An exposed β-strand offers a binder backbone hydrogen bonds, but the side chains that come along must also suit the surface beside it. On ribosome maturation factor RimP from Erysipelothrix sp., that surface mixes hydroxyls, carboxylates and hydrocarbon within a short distance. All structures and binding effects here are computed rather than measured, so they may be mistaken.

Target sequence: MNSVEKIRELLVPIAEAHEIVINDLLWRNEGSHRILEIPIMFHDKSMDLETSSKMSGLFLEALEGSLGSDLPYDLDVCSPGAERKLNSHAEIEDEIGSHVYVKFKNPFDGRHEIYGTLSSVDEDHIKIEYLEKTRKVNLDVATDNIGLIRLAIKF

Starting minibinder, 69 residues: RRRRVRVEPELRLIRSTSNTRVKLIAILRDEDGKILFAITITADKPSDKEVEEMARRAKEEMKEFLRRR

Co-folded model of the target and the binder:
């Protein structure tokens, strides 16, 4: 089974040649069925069906031609969706005001993760606004302690 | 009152390596996340041109849905 890192090395140059950003790349399972999920987008974060169709064909050709696979899988080239992963400082800055989920690399403030509103972003830190009972508070998170940050649906 | 549709549709293009099936999914949702429109198109052994036609068809059906609203 090919690792995500090996697949990324193969596919990123192809995506870049077509001005496409790979938002994420992961294996997942549905029962015994294996899925290689690749959310893609234009640099403006939009996507269309014609591009998804083209890129899926190019990715499959590359995967089967250069790497091959000893097990069957489904290639799922898709739009990133409402819970899009934020992969750069610029992407995080673009989402100031949005509801986000943050998973820490190392536990911080007695937490492994937090949901809240991204209230500010600077070079070294982000601020996540959340409710503690009825009071709004801010958590100041070092950017080097962000393991994962993504958009989140607010309830 | 008419619910607003999200700006960007959710799109999937799924190609199986265990068979020759290609599946295309497009979904439009309102502000609350409720599905307003969904289309799934499946084809066996489609050519590249046939996959392009699947994408064009789904795009046109989404446009027609939006026009009628």
């Amino acid at each position: 089974m090919n690792s995500v890192e090996k697949i990324r090395e193969l596919l990123v140059p192809i995506a870049e040649a077509h001005e496409i950003v790979i938002n994420d790349l992961l294996w997942r399972n549905e029962g015994s069925h294996r899925i290689l999920e690749i959310p893609i987008m234009f640099h403006d974060k939009s996507m269309d069906l014609e591009t998804s169709s083209k890129m899926s064909g190019l990715f499959l050709e590359a995967l089967e031609g250069s790497l091959g696979s000893d097990l069957p899988y489904d290639l799922d080239v898709c739009s990133p969706g409402a819970e899009r992963k934020l992969n750069s400082h610029a992407e995080i800055e673009d989402e100031i005001g949005s509801h986000v989920y943050v998973k820490f690399k190392n536990p911080f403030d007695g937490r492994h993760e937090i949901y809240g509103t991204l209230s500010s972003v600077d070079e070294d830190h982000i601020k996540i606004e959340y409710l503690e009972k009825t009071r709004k508070v801010n958590l100041d998170v070092a950017t080097d302690n962000i393991g994962l940050i993504r958009l989140a649906i607010k309830f | 009152r008419r619910r607003r549709v999200r700006v960007e549709p959710e799109l999937r293009l799924i190609r199986s390596t265990s068979n020759t099936r290609v599946k295309l999914i497009a979904i439009l949702r309102d502000e609350d996340g409720k599905i307003l429109f969904a289309i799934t198109i499946t084809a066996d052994k489609p050519s590249d041109k046939e996959v392009e036609e699947m994408a064009r068809r789904a795009k046109e059906e989404m446009k027609e849905f939006l026009r009628r609203r």

The binder's first strand and the following loop run along the target's strand, with binder Leu11, Leu13, Arg15 and Thr17 pairing through their backbones with target Ser79, Val77, Leu75 and Tyr73. The side chains of binder Leu13 and Arg15 reach a neighboring target helix. This design serves as the current lead until a variant outranks it.

The variant L13Q/S18W/I25Q/M62H is predicted to be highly damaging. In the lead, binder Leu13 rests against target Ser52, Ser53 and Ser56, and binder Ser18 against target Pro72; the variant cannot be placed reliably on the target. Binder Ile25 and Met62 only graze the target, so polar replacements might disturb the binder's own fold, but no single mutation can be blamed.

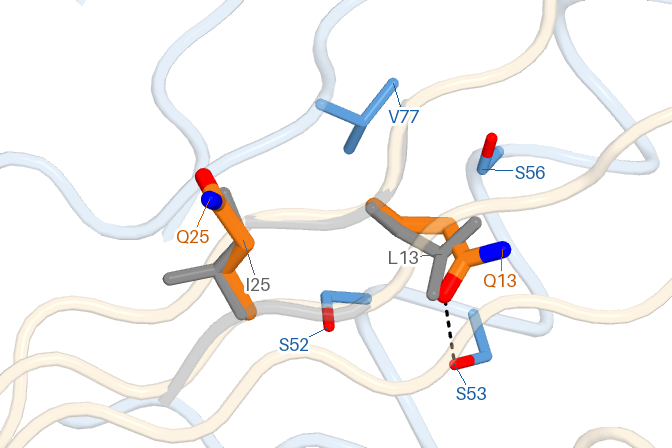
L13Q and I25Q with target Ser52, Ser53, Ser56 and Val77, with old side chains in gray, new ones in orange and target residues in blue. Only one of the repeated predictions is pictured each time, with dashes for its possible hydrogen bonds; a bond that most other predictions lack is treated as absent in the text.

P9E/L11W/L13M/I14V ranks worse than the current lead. Binder Trp11 reaches target Ser52 and Cys78 but gives up Asp48, while binder Met13 loses leucine's contact with target Ser52. The binder's Val14 keeps isoleucine's partners, and its Glu9 finds no lasting one. Backbone pairing survives, which suggests that the cost lies in side-chain fit.

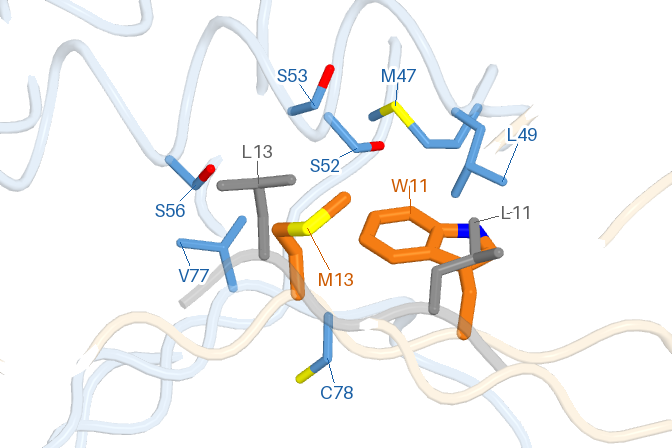
L11W and L13M with target Met47, Leu49, Ser52, Ser53, Ser56, Val77 and Cys78.

L13Y alone brings a large predicted loss. The tyrosine still lies against the target's serines and adds a hydrogen bond to the backbone of target Leu49. However, binder Arg15 loses its bond to the backbone of target Ser53, and binder Leu24 parts from target Leu49. The ring probably needs more room than the site offers.

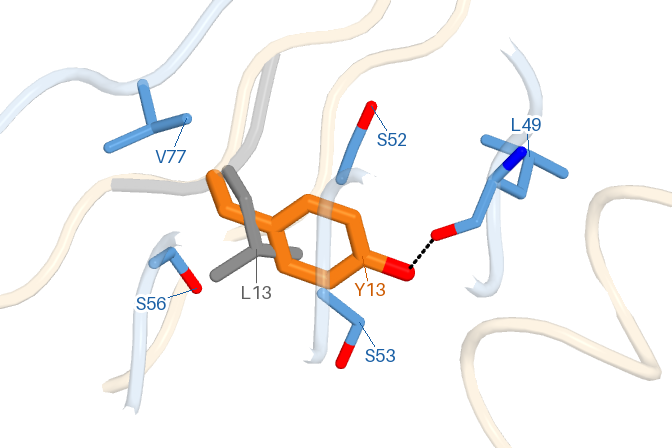
L13Y with target Leu49, Ser52, Ser53, Ser56 and Val77.

With L13N, the modelled interaction gets stronger. Asparagine is close to leucine in shape, but its amide hydrogen-bonds to target Ser52 and to the backbone of target Ser53 and Val77. It plausibly satisfies polar groups that leucine only covers. Elsewhere, binder Thr17 gains contact with target Glu64, while binder Ile14 and Ser18 leave target Asp74 and Pro72. This variant becomes the current lead.

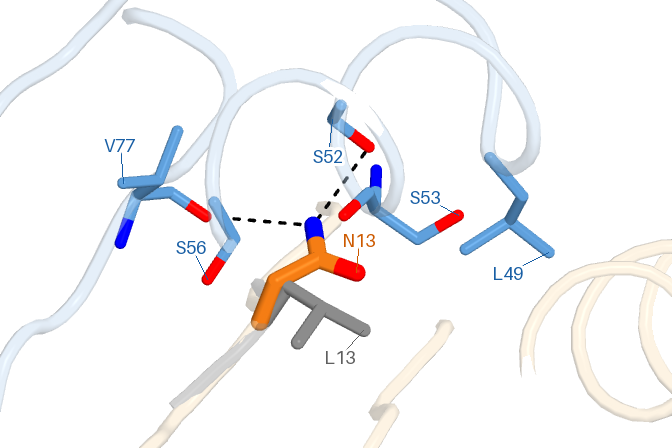
L13N with target Leu49, Ser52, Ser53, Ser56 and Val77.

R12H is predicted to be tolerated, with no clear change, and the lead stays. Binder Arg12 forms a salt bridge with target Asp76 but sits near the positive target Arg28. Histidine hydrogen-bonds to the same aspartate and still touches target Cys78. Losing an attraction and a repulsion together may roughly cancel.

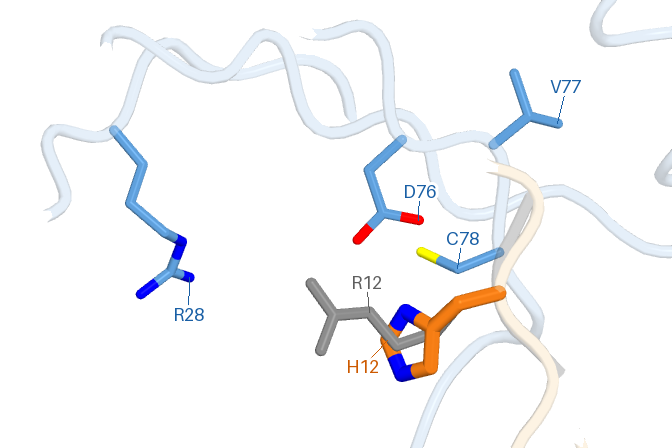
R12H with target Arg28, Asp76, Val77 and Cys78.

R12Y ranks far worse. No dependable bound arrangement emerges, so there are no new contacts to inspect. Since histidine does without the salt bridge to target Asp76, that loss is an unlikely explanation by itself; tyrosine's larger ring may fit poorly.

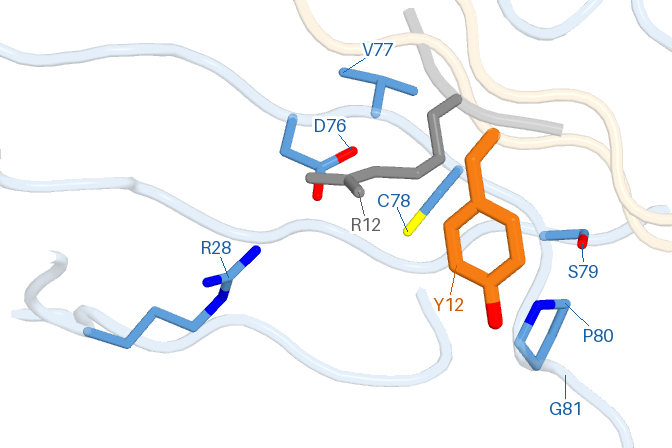
R12Y with target Arg28 and the stretch from Asp76 to Gly81.

L11F leaves the modelled interaction essentially unchanged and is not kept. Like leucine, phenylalanine lies against target Met47, Asp48 and Leu49 and preserves the backbone pairing with target Ser79, although binder Pro9 loses its bond to that serine. This patch apparently accepts a larger hydrophobic group without rewarding it.

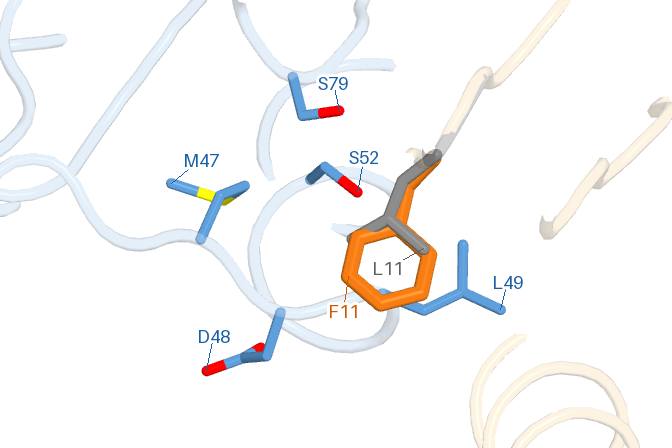
L11F with target Met47, Asp48, Leu49, Ser52 and Ser79.

For L11Y/I14V/S16T/A55M, the predicted loss is large. Each new side chain keeps most of its predecessor's partners, including target Asp74 for binder Thr16 and target Leu49 and Glu50 for binder Met55. The side chain of binder Asn13 loses its bond to the backbone of target Val77, and binder Pro9 again releases target Ser79. These modest shifts do not readily explain so large an effect.

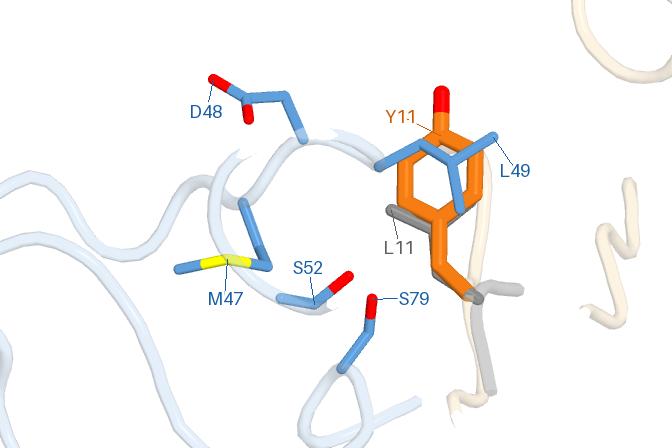
L11Y with target Met47, Asp48, Leu49, Ser52 and Ser79.

E10S/L11G/R15K/K59Q is predicted to be severely damaging. The variant's position on the target is uncertain, so we can reason only from what is removed. Glycine strips away the side chain that covers target Met47 and Leu49, lysine lacks the guanidinium that bonds to target Ser53 and Ser56, and glutamine cannot keep binder Lys59's salt bridge with target Glu50. Their shares cannot be separated.

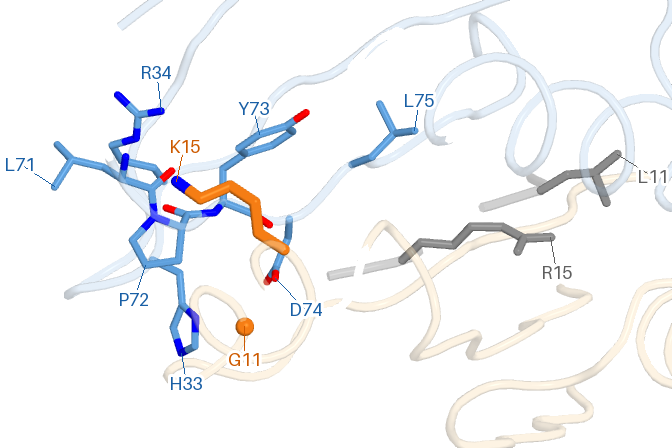
R15K and L11G, with the variant laid onto the earlier design's pose, and target His33, Arg34 and Leu71 to Leu75.

E31R gives a predicted gain and joins the current lead. Neither glutamate nor arginine makes lasting contact with the target from this binder loop, so contacts do not explain the result. A longer-range attraction to the acidic target is one possibility.

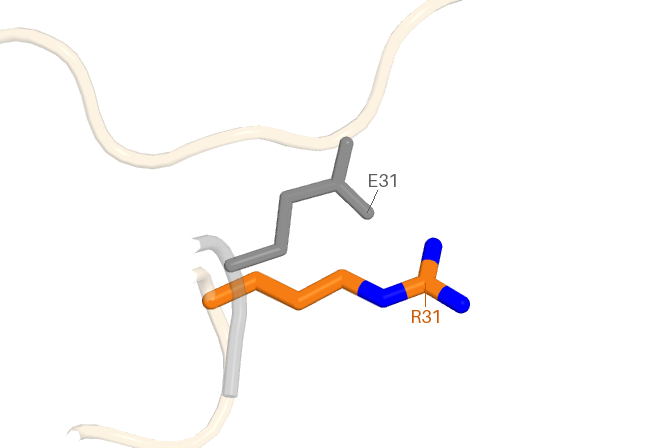
E31R, with no target residue close enough to be drawn.

R12H/S16E/T17P/K59E ranks better, and all four mutations are carried forward. Binder His12 again hydrogen-bonds to target Asp76. Binder Pro17, which has no backbone NH, gives up threonine's hydrogen bonds to target Tyr73 and nestles against target Leu71 and Tyr73, while binder Ser18 gains bonds to target Glu64 and Ser69. Binder Glu59 trades lysine's salt bridge for hydrogen bonds to the backbone of target Leu49 and Glu50.

There are apparent costs too: binder Glu16 loses serine's bond to target Asp74, and both new glutamates sit near target carboxylates. The new loop contacts may outweigh these, but the gain belongs to the whole set.

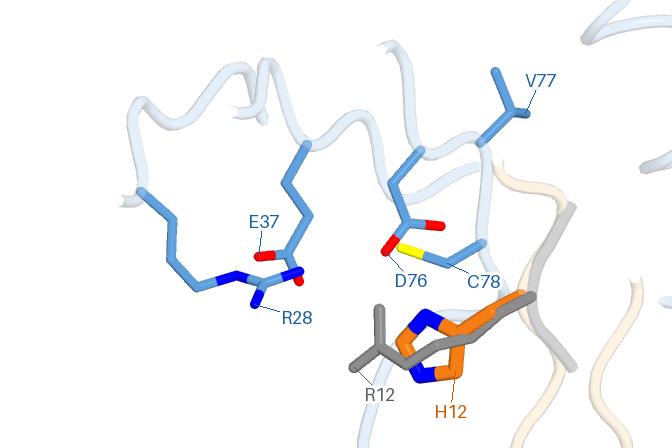
R12H with target Arg28, Glu37, Asp76, Val77 and Cys78.

With R15Y/P17T/N19S/D32R, the modelled interaction gets weaker. Binder Tyr15 still touches target Leu60 but lacks arginine's hydrogen bonds to target Ser53 and Ser56, and binder Asn13 rearranges its own bonds. Binder Thr17 recovers the pairing with target Tyr73 while losing Leu71; the other two mutations make no steady contact. Position 15 is a plausible cause, though it is not isolated here.

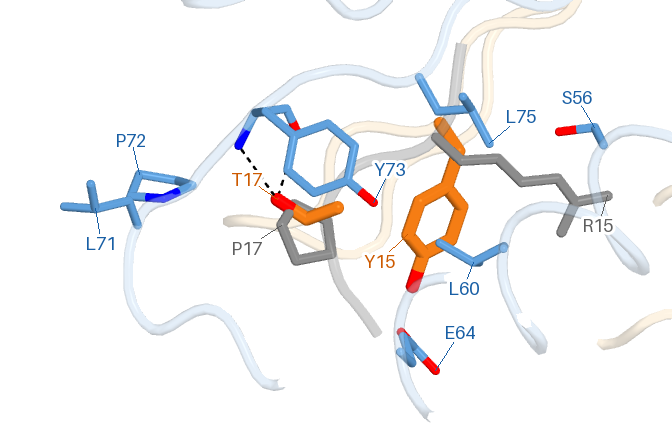
R15Y and P17T with target Ser56, Leu60, Glu64, Leu71, Pro72, Tyr73 and Leu75.

K23R ranks level with the current lead and is not adopted. On the binder's second strand, arginine forms a salt bridge with target Glu30 where lysine has no regular partner. An exposed ion pair often earns little, because water already solvates both charges well, and that may apply here.

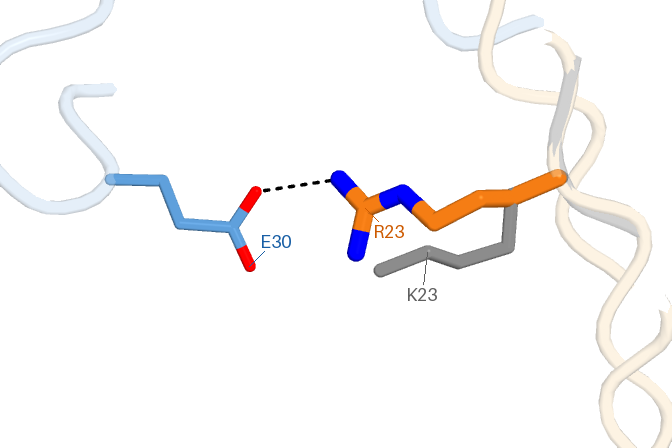
K23R with target Glu30.

N13F/R15L/T40E/R69L produces a large predicted loss. Binder Phe13 and Leu15 keep their backbone pairing and still meet the target helix, but neither side chain can hydrogen-bond to it. Binder Ser18 also loses its bonds to target Glu64 and Ser69. Since binder positions 40 and 69 make no lasting contact, the mutations at 13 and 15 are the likelier causes.

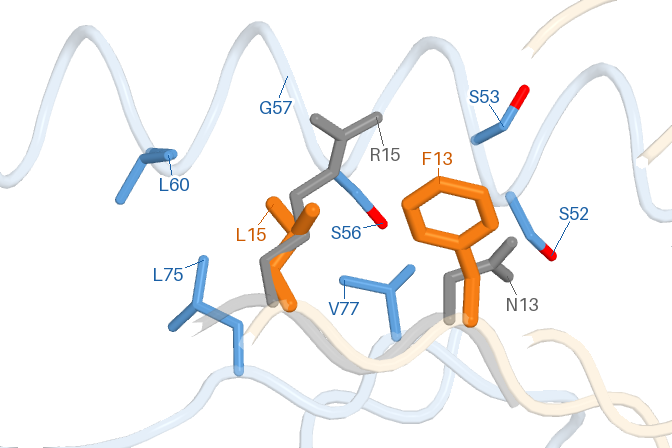
N13F and R15L with target Ser52, Ser53, Ser56, Gly57, Leu60, Leu75 and Val77.

N13Y is predicted to be strongly damaging. Tyrosine exchanges the amide's network for a bond to the backbone of target Leu49, while binder Arg15 slips away from target Gly57 and binder Glu59 loses its bond to target Glu50. Tyrosine thus unsettles its neighbors whether it replaces leucine or asparagine, which supports the inference that space is tight.

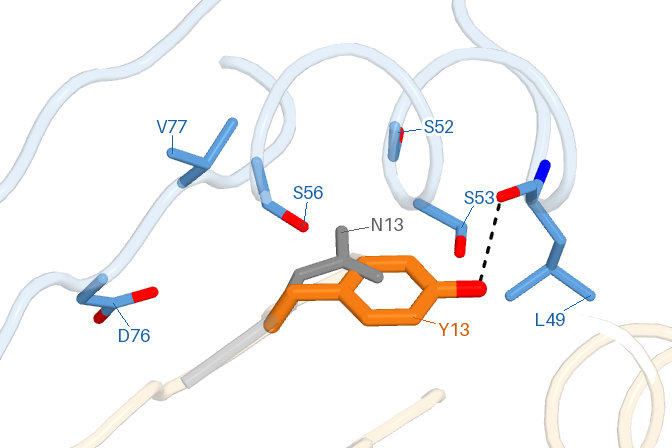
N13Y with target Leu49, Ser52, Ser53, Ser56, Asp76 and Val77.

R15L by itself makes the modelled interaction much weaker. Leucine touches target Ser56, Leu60 and Leu75, but arginine's hydrogen bonds to target Ser53 and Ser56 disappear, as does the bond from binder Asn13's side chain to target Val77. Hydrophobic contact seems to replace only part of what arginine supplies.

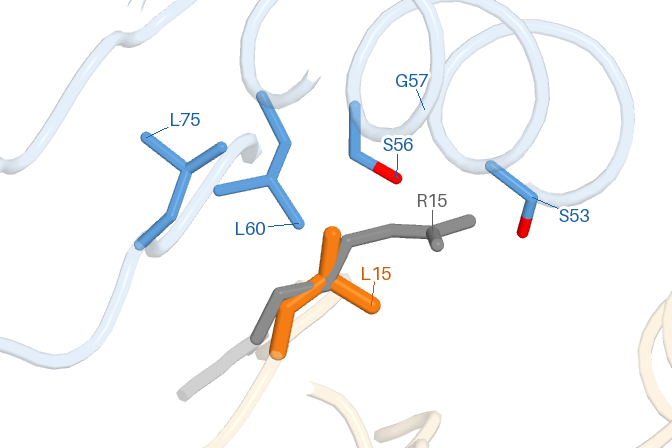
R15L with target Ser53, Ser56, Gly57, Leu60 and Leu75.

V51I is predicted to be neutral, so the lead stands. Either side chain merely brushes target Ser53 from the binder's helix, and binder Ala55 loses contact with target Leu49 at no evident cost.

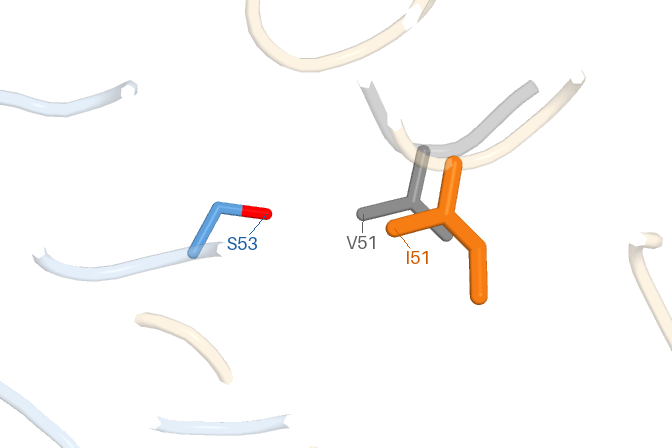
V51I with target Ser53.

The best design overall carries R12H/L13N/S16E/T17P/E31R/K59E. It ranks far better than the start, and its interface is predicted with confidence.

Final sequence: RRRRVRVEPELHNIREPSNTRVKLIAILRDRDGKILFAITITADKPSDKEVEEMARRAEEEMKEFLRRR

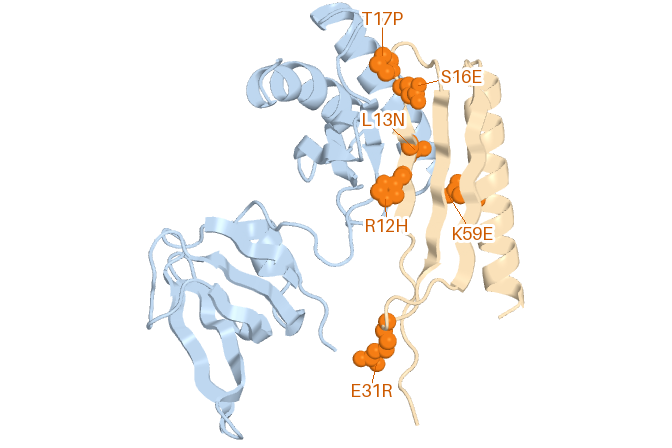
The whole final complex, with the target in pale blue, the binder in pale orange and the side chains that differ from the start as orange spheres.

The predictions favor a binder strand whose positions 11, 13 and 15 pair with the backbone of target Ser79, Val77 and Leu75. Binder position 11 suits leucine or phenylalanine against target Met47 and Leu49, and binder position 12 suits arginine or histidine facing target Asp76. The clearest preferences are opposite the target's serine-rich helix: a compact amide, asparagine, at binder position 13, and arginine at 15, whose long chain and polar tip supply both packing and hydrogen bonds. Binder Arg31 is favored for reasons the contacts leave open, while binder Glu16, Pro17 and Glu59 are supported only as a group with His12.

The substitutions to avoid in the binder, according to the predictions, are tyrosine at 12, a large aromatic ring at 13 and leucine at 15. Where this target presents hydroxyls and backbone groups, the modelled interface does best with side chains that fit the space and hydrogen-bond to them.